The binder covers a partly helical surface of the tail assembly chaperone from Microbacterium sp. ZXX196. The helices present a mix of hydrophobic, polar and charged side chains, and loops near both ends of the chain complete the site.

Target sequence: MAETAKKRPQDHKPKAPEKVEITIGDRTVPGKKVVVDGIEVRVPDEALDDFELLDDIRGFQDAQDASRLPSLVRRLVGAEWKTVMDGLRDKETGRVGVERASTFVMDLFEALAPNS

Starting nanobody: QVQLQESGGGLVQAGGSLRLSCAASGRTDSLKLMGWFRQAPGKEREFVAAIRLRFGFTKYVDSVKGRFTISRDNSKNTVYLEMNSLKPEDTAVYYCGAAEEPSFSSDFQPAVDYWGQGTQVTVSS

A model of the two together, with the target as the first chain:
């Protein structure tokens, strides 16, 4: 039995995202809590059941259309938009860079996806 | 316990095309990213393109955007690099890399857990 050269004892089994209940107005819905790029994000499970999110993902992924990124982030993080934008903002330029936002979205999807 | 096998390299004239393949074998269900890197003589290995296997998100170095396309076939555990409009500056050994947990806080390189042995691409003028 051969093992790879890379040995990171605790990180070969990534943790499933923490299941949480999220209050949205007067509703409580199931969701997941993850930390991506140092930003704690709570994503309702229902946010992933979104046909318009799928359209944004296709445009971003297949057409390399970075202009879909703001809508992607809004659909995923909802009311936490300001917190996420503030966390991604470059303190020197005051801007949220497209590459950082792209990486954030990709990492967020991977952190949320173990149930498929 | 993952092995990567590149194929498709060779000699081609400037303006031509090649398609590289990288087949993964072993315990491939833990892989989340595969990609291509290249190293020209006397230079450091540089990132070329990567694809995240679950959702197919791609990233390219600027010098190959519009000319190279990375794609995947998850049923064969294989990724491809379609290289069009090749230039002599693209001459290099091309390495396949793969990762179980891609860590990208940087825009430049994923962390790579497994490497292939490389395939030579030579573009003559």
């Amino acid at each position: 039995m051969a093992e790879t050269a890379k040995k990171r004892p605790q990180d070969h089994k990534p943790k499933a995202p923490e299941k949480v209940e999220i209050t949205i107005g007067d509703r409580t819905v199931p969701g997941k809590k993850v930390v991506v790029d140092g930003i704690e994000v709570r994503v309702p499970d229902e946010a992933l059941d979104d046909f318009e999110l799928l359209d944004d993902i296709r445009g971003f992924q297949d057409a390399q259309d970075a202009s879909r990124l703001p809508s992607l982030v809004r659909r995923l993080v909802g009311a936490e938009w300001k917190t996420v934008m503030d966390g991604l903002r470059d303190k020197e330029t005051g801007r949220v860079g497209v590459e950082r936002a792209s990486t954030f979205v990709m990492d967020l999807f991977e952190a949320l996806a173990p149930n498929s | 316990q993952v092995q990567l096998q590149e194929s498709g390299g060779g000699l081609v004239q400037a303006g031509g095309s090649l398609r590289l393949s990288c087949a993964a074998s072993g315990r491939t269900d833990s892989l989340k990213l595969m990609g291509w890197f290249r190293q020209a003589p006397g230079k450091e290995r540089e990132f070329v393109a990567a694809i995240r296997l679950r959702f197919g998100f791609t990233k390219y170095v600027d010098s190959v955007k519009g000319r190279f396309t990375i794609s995947r076939d998850n049923s064969k555990n294989t990724v491809y690099l379609e290289m069009n409009s090749l230039k002599p500056e693209d001459t290099a050994v091309y390495y396949c890399g793969a990762a179980e947990e891609p860590s990208f806080s940087s825009d430049f390189q994923p962390a790579v857990d497994y490497w292939g042995q490389g395939t030579q691409v030579t573009v003559s003028s």

Every structure and binding effect described here comes from computation, and none has been measured. Changes are always in the nanobody, numbered sequentially along its chain. Each candidate is compared with the parent, the best design so far. The first parent is the starting nanobody, which has no reliably modelled pose.

## Candidate 1: positions 32 and 52

Changing lysine 32 to valine in CDR1 and arginine 52 to leucine in CDR2 is predicted to be deleterious. Two positive side chains become hydrophobic, but with neither design placed reliably, contacts cannot explain the result.

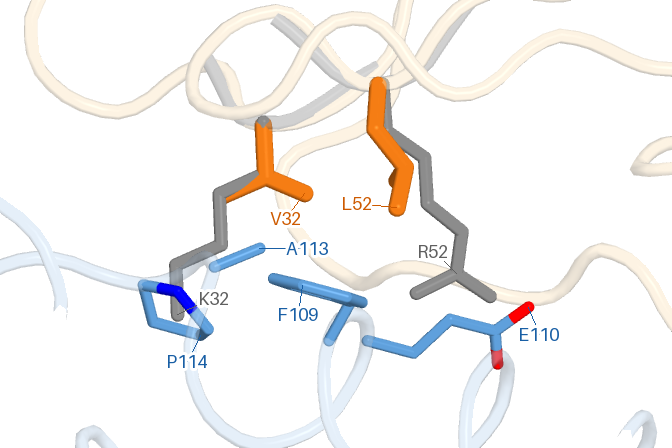
Arginine 52 to leucine and lysine 32 to valine, with the parent overlaid on the new pose, old side chains gray, new ones orange, and target Phe109, Glu110, Ala113 and Pro114 blue. The close-ups each come from a single predicted structure, whose polar contacts are dashed; the text goes by what most predictions agree on, which may be fewer bonds.

## Candidate 2: positions 52 and 56

With arginine 52 to valine and glycine 56 to asparagine, both in CDR2, the modelled interaction gets weaker. The pose stays uncertain. Losing either the arginine's charge or the glycine's backbone freedom could be responsible.

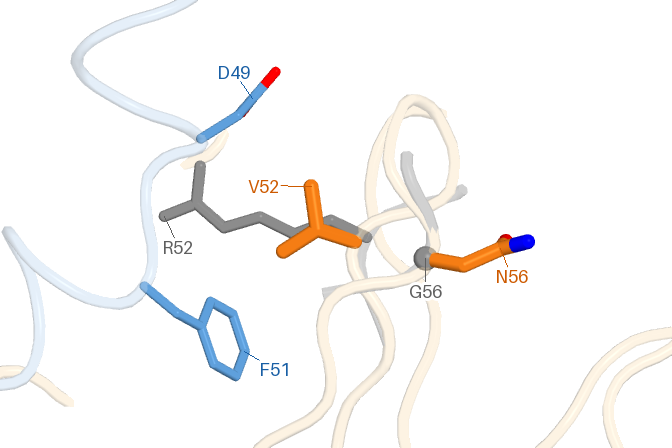
Arginine 52 to valine and glycine 56 to asparagine, parent overlaid, with target Asp49 and Phe51.

## Candidate 3: position 101

Glutamate 101 to methionine, in CDR3, is predicted to be neutral. This candidate can be placed on the target, with the methionine against target Arg8. Arginine's long aliphatic stem can suit such a neighbour, but the contact brings no clear gain.

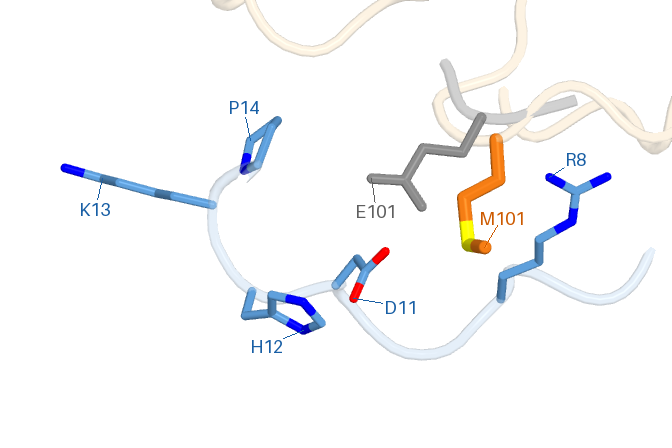
Glutamate 101 to methionine, with target Arg8, Asp11 and His12.

## Candidate 4: position 52

Arginine 52 to lysine is predicted to be tolerated, ranking about level with the parent. The lysine forms a salt bridge with target Asp107, hydrogen bonds to the Met106 backbone and lies against Glu110. These acidic neighbours suggest why keeping the charge costs nothing, while both candidates with a hydrophobic residue here fare worse, though each has a second change.

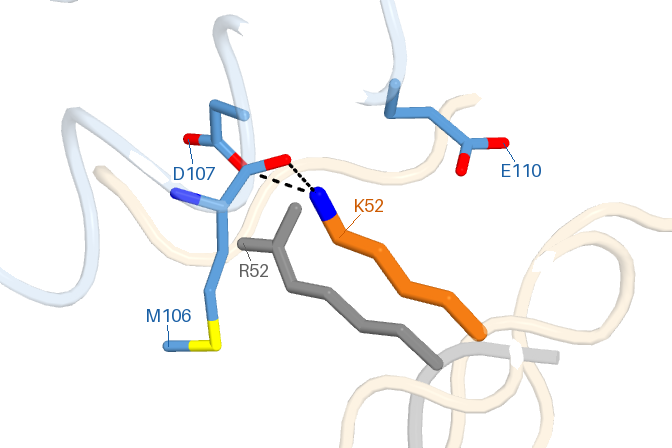
Arginine 52 to lysine, with target Met106, Asp107 and Glu110.

## Candidate 5: positions 57 and 100

The candidate combining phenylalanine 57 to leucine in CDR2 with glutamate 100 to threonine in CDR3 ranks worse. It gives up an aromatic ring and a negative charge, and no trustworthy pose shows which matters.

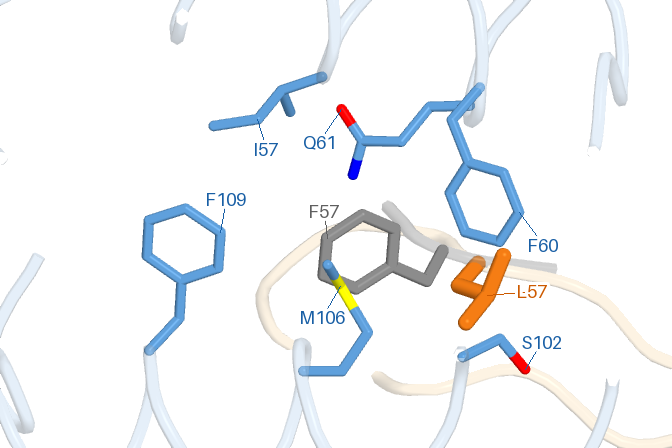
Phenylalanine 57 to leucine, with target Phe60, Met106 and Phe109.

## Candidate 6: positions 105 and 106

Serine 105 to glycine and serine 106 to glycine are together predicted to be neutral. Removing two hydroxyls should loosen CDR3, but the placement remains unresolved and the parent is kept.

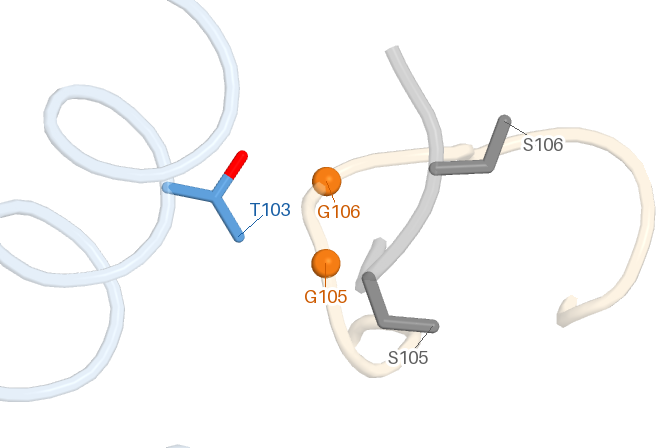
Serine 105 to glycine and serine 106 to glycine, with target Thr103.

## Candidate 7: positions 52 and 57

Arginine 52 to isoleucine, paired with phenylalanine 57 to isoleucine, is predicted to be damaging. There are no dependable contacts to compare. The result fits a preference for charge at 52, a ring at 57, or both.

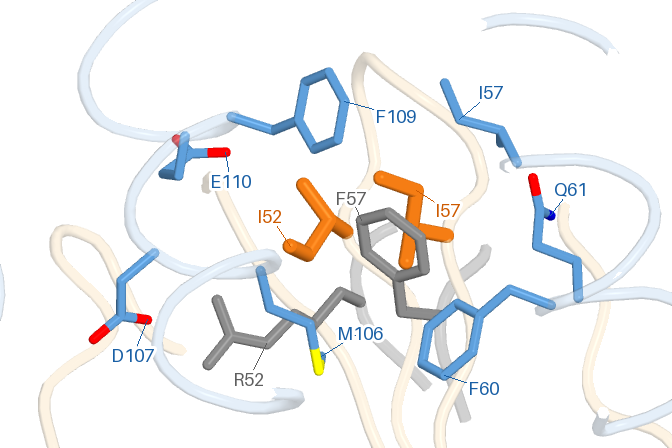
Arginine 52 to isoleucine and phenylalanine 57 to isoleucine, with target Phe60, Met106, Asp107 and Glu110.

## Candidate 8: positions 56 and 104

Glycine 56 to serine in CDR2 and phenylalanine 104 to methionine in CDR3 leave the modelled interaction about the same. One residue stays small and the other hydrophobic, which may explain the tolerance, although the pose is still unsettled.

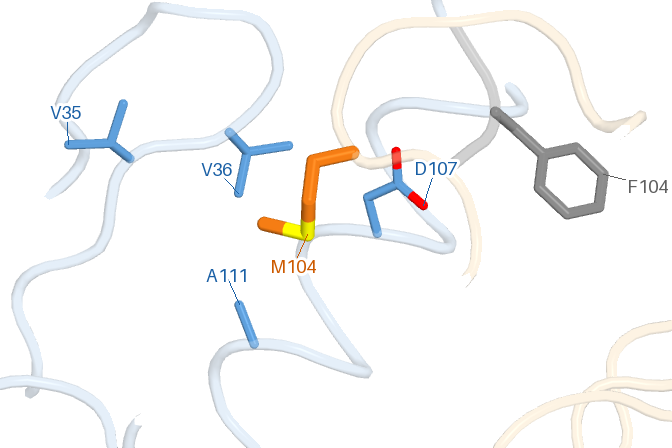
Phenylalanine 104 to methionine, parent overlaid, with target Val35, Val36, Asp107 and Ala111.

## Candidate 9: positions 57 and 113

When phenylalanine 57 to methionine accompanies aspartate 113 to arginine in CDR3, the candidate ranks worse. Again a ring is lost at 57, but the charge reversal could equally be the cause, and the uncertain pose cannot decide between them.

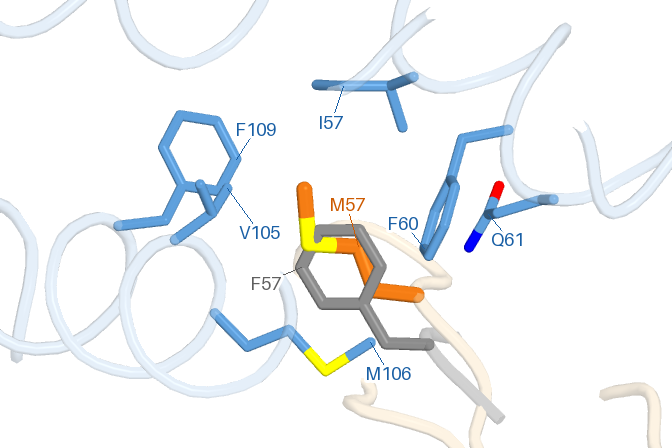
Phenylalanine 57 to methionine, with target Phe60, Val105, Met106 and Phe109.

## Candidate 10: position 58

Threonine 58 to glutamine, in CDR2, is predicted to be beneficial. The binder now takes a defined pose, in which the glutamine only grazes target Gln64. A longer amide side chain suits this polar spot, but so faint a contact hardly explains the gain, and an effect on loop shape is possible. This candidate becomes the parent.

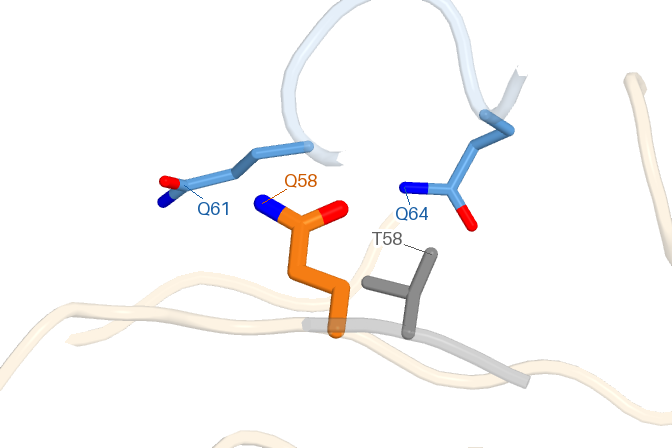
Threonine 58 to glutamine, with target Gln61 and Gln64.

## Candidate 11: positions 55 and 105

With phenylalanine 55 to leucine in CDR2 and serine 105 to glycine in CDR3, the modelled interaction gets stronger. The phenylalanine rests against target Glu110 and Ala113; the leucine keeps both and also reaches Phe109, perhaps because it fits this hydrophobic edge more closely. Position 105 has no lasting contact in either form.

The pose shifts, bringing binder Arg54 against target Glu110 and binder Lys65 against target Gln64. Neither change can be credited alone, and both are carried forward.

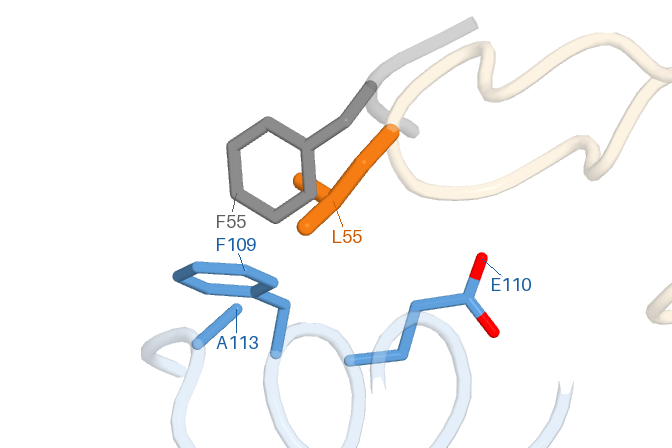
Phenylalanine 55 to leucine, with target Phe109, Glu110 and Ala113.

## Candidate 12: positions 57 and 104

Phenylalanine 57 to tyrosine with phenylalanine 104 to isoleucine is predicted to be strongly deleterious. In the parent, binder Phe57 nestles against target Phe60, Met106 and Phe109, while binder Phe104 meets target Asp37 and Thr103. The candidate no longer docks convincingly. A hydroxyl in the hydrophobic patch or a lost ring at 104 could each account for this.

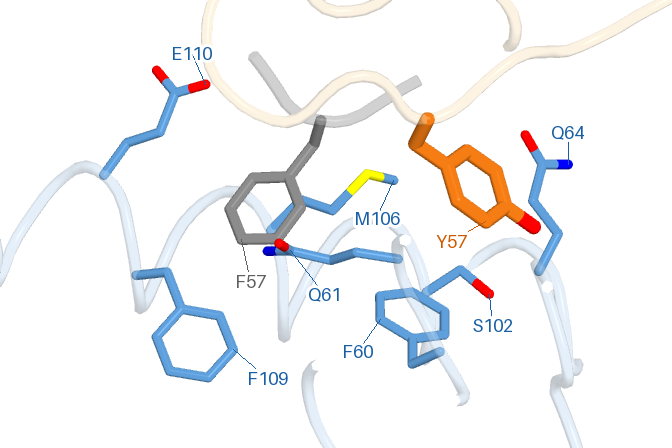
Phenylalanine 57 to tyrosine, with target Phe60, Gln61, Met106 and Phe109.

## Candidate 13: position 30

Serine 30 to threonine, in CDR1, is predicted to be neutral. The serine just brushes target His12, and the threonine makes no consistent contact, so little seems to depend on that touch. The parent stays.

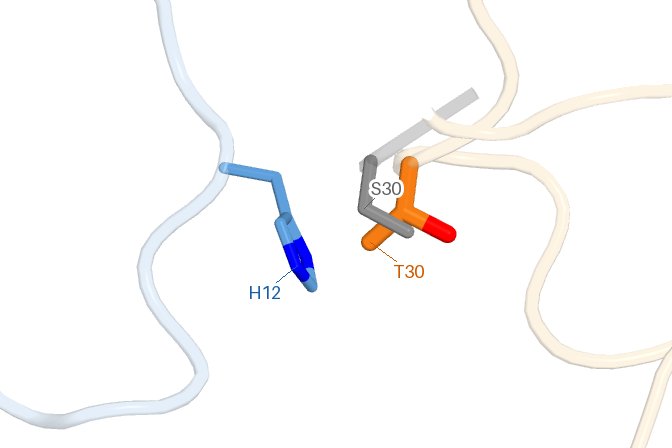
Serine 30 to threonine, with target His12.

## Candidate 14: positions 30 and 33

Serine 30 to glutamine and leucine 33 to glutamate, both in CDR1, are together predicted to be highly advantageous. Position 30 loses its faint touch with target His12, and neither new side chain, nor the old leucine, holds a persistent contact.

The pose shifts instead. Binder Pro102 gains a backbone hydrogen bond to target Arg8, binder Arg52 comes near the like charge of Arg8, and binder Arg54 stops packing against target Glu110. The benefit is probably indirect, perhaps through loop positioning or the added negative charge, and cannot be assigned to one change. Both pass into the new parent.

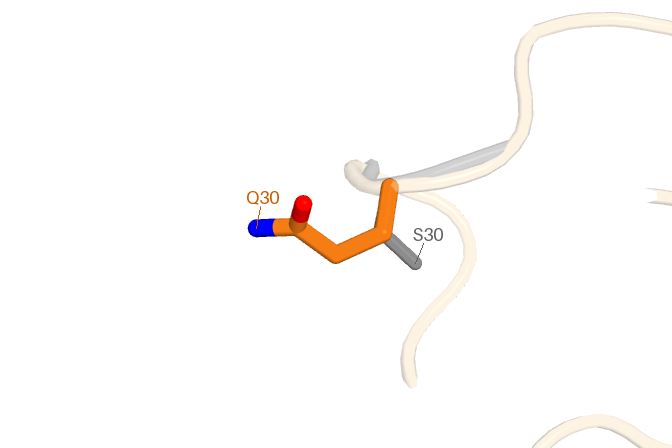
Serine 30 to glutamine, parent overlaid, with no target residue close enough to draw.

## Candidate 15: positions 54 and 56

After arginine 54 to threonine and glycine 56 to serine, both in CDR2, the modelled interaction gets much weaker. The arginine hydrogen bonds to the backbone of target Glu110, Ala113 and Pro114 and to Asn115, and lies against Ala113. The short threonine manages only a hydrogen bond to Glu110. Position 56 skims target Gln61 either way.

As the pose moves, binder Leu55 leaves target Glu110 and binder Gln58 loses its backbone hydrogen bond to target Gln61. New contacts, including a salt bridge from binder Lys65 to target Glu99, do not compensate. Since serine 56 is tolerated in candidate 8, the lost arginine is the likelier cause, though it is not tested alone.

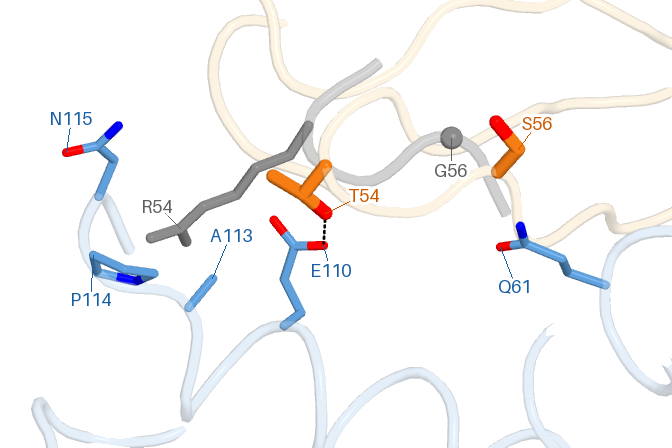
Arginine 54 to threonine and glycine 56 to serine, with target Gln61, Glu110, Ala113, Pro114 and Asn115.

## Candidate 16: positions 59 and 109

Lysine 59 to threonine in CDR2, with glutamine 109 to tryptophan in CDR3, ranks worse. The lysine forms a salt bridge with target Glu99, hydrogen bonds to Thr103 and runs alongside Met106. Threonine lacks that charge and reach, and only grazes target Gln64 and Met106. At 109, a backbone-to-backbone hydrogen bond with target Lys6 disappears, and the bulky tryptophan finds no stable partner. Either loss could explain the decline.

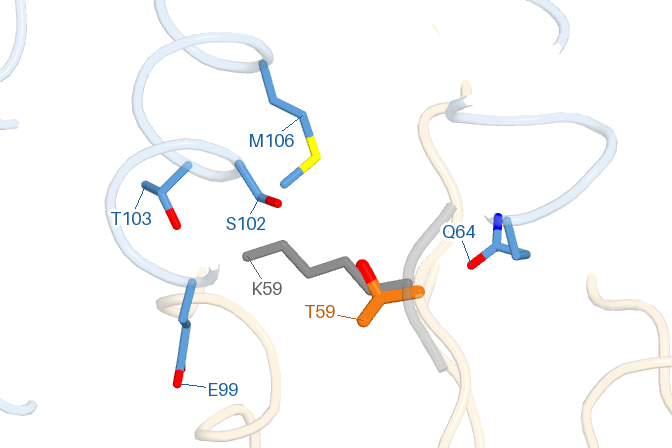
Lysine 59 to threonine, with target Gln64, Glu99, Thr103 and Met106.

## Candidate 17: position 57

Phenylalanine 57 to tyrosine, on its own, is predicted to be severely damaging. The parent's ring sits against target Gln61, Met106 and Phe109, whereas the tyrosine candidate cannot be placed reliably. The only addition is a hydroxyl, so the patch probably lacks room or a polar partner for it. This change may also be enough to explain candidate 12.

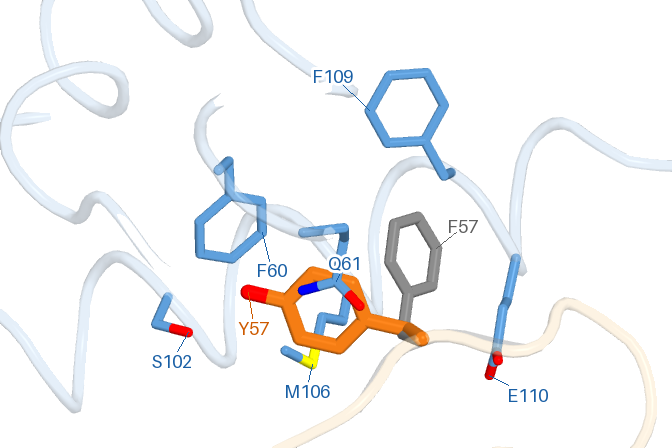
Phenylalanine 57 to tyrosine, laid onto the parent's pose, with target Phe60, Gln61, Met106 and Phe109.

## What the predictions favor

The best design is candidate 14, which ranks far better than the start and has a confidently modelled interface. It carries serine 30 to glutamine, leucine 33 to glutamate, phenylalanine 55 to leucine, threonine 58 to glutamine and serine 105 to glycine.

Final sequence: QVQLQESGGGLVQAGGSLRLSCAASGRTDQLKEMGWFRQAPGKEREFVAAIRLRLGFQKYVDSVKGRFTISRDNSKNTVYLEMNSLKPEDTAVYYCGAAEEPSFGSDFQPAVDYWGQGTQVTVSS

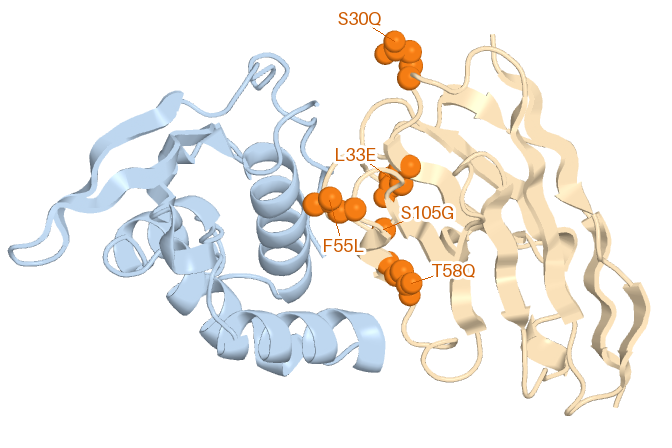
The final complex, with the target pale blue, the binder pale orange and side chains that differ from the start as orange spheres.

CDR2 carries much of the modelled interface. The predictions favor phenylalanine at 57 and leucine at 55 over the hydrophobic patch formed by target Met106 and Phe109. Around it they favor long, positive side chains: binder Arg52 for salt bridges with target Asp107 and Glu110, Lys59 for target Glu99, and Arg54 for backbone hydrogen bonds near the target's C-terminus. Glutamine is favored at 58, where it makes a backbone hydrogen bond to target Gln61, and framework Tyr60 lies against target Gln64.

CDR3 holds the target's N-terminal loop. Binder Phe108 contacts target Lys6, Arg8 and Pro9 as well as Thr103, while binder Glu101, Pro102 and Gln109 hydrogen bond to target His12, Arg8 and Lys6 respectively. In CDR1, the polar pair Gln30 and Glu33 is favored despite making no steady contact.

The clearest thing to avoid is tyrosine at 57. On the weaker evidence of paired changes, the predictions also disfavor aliphatic residues or methionine at 57, hydrophobic residues at 52, threonine at 54 or 59, and tryptophan at 109.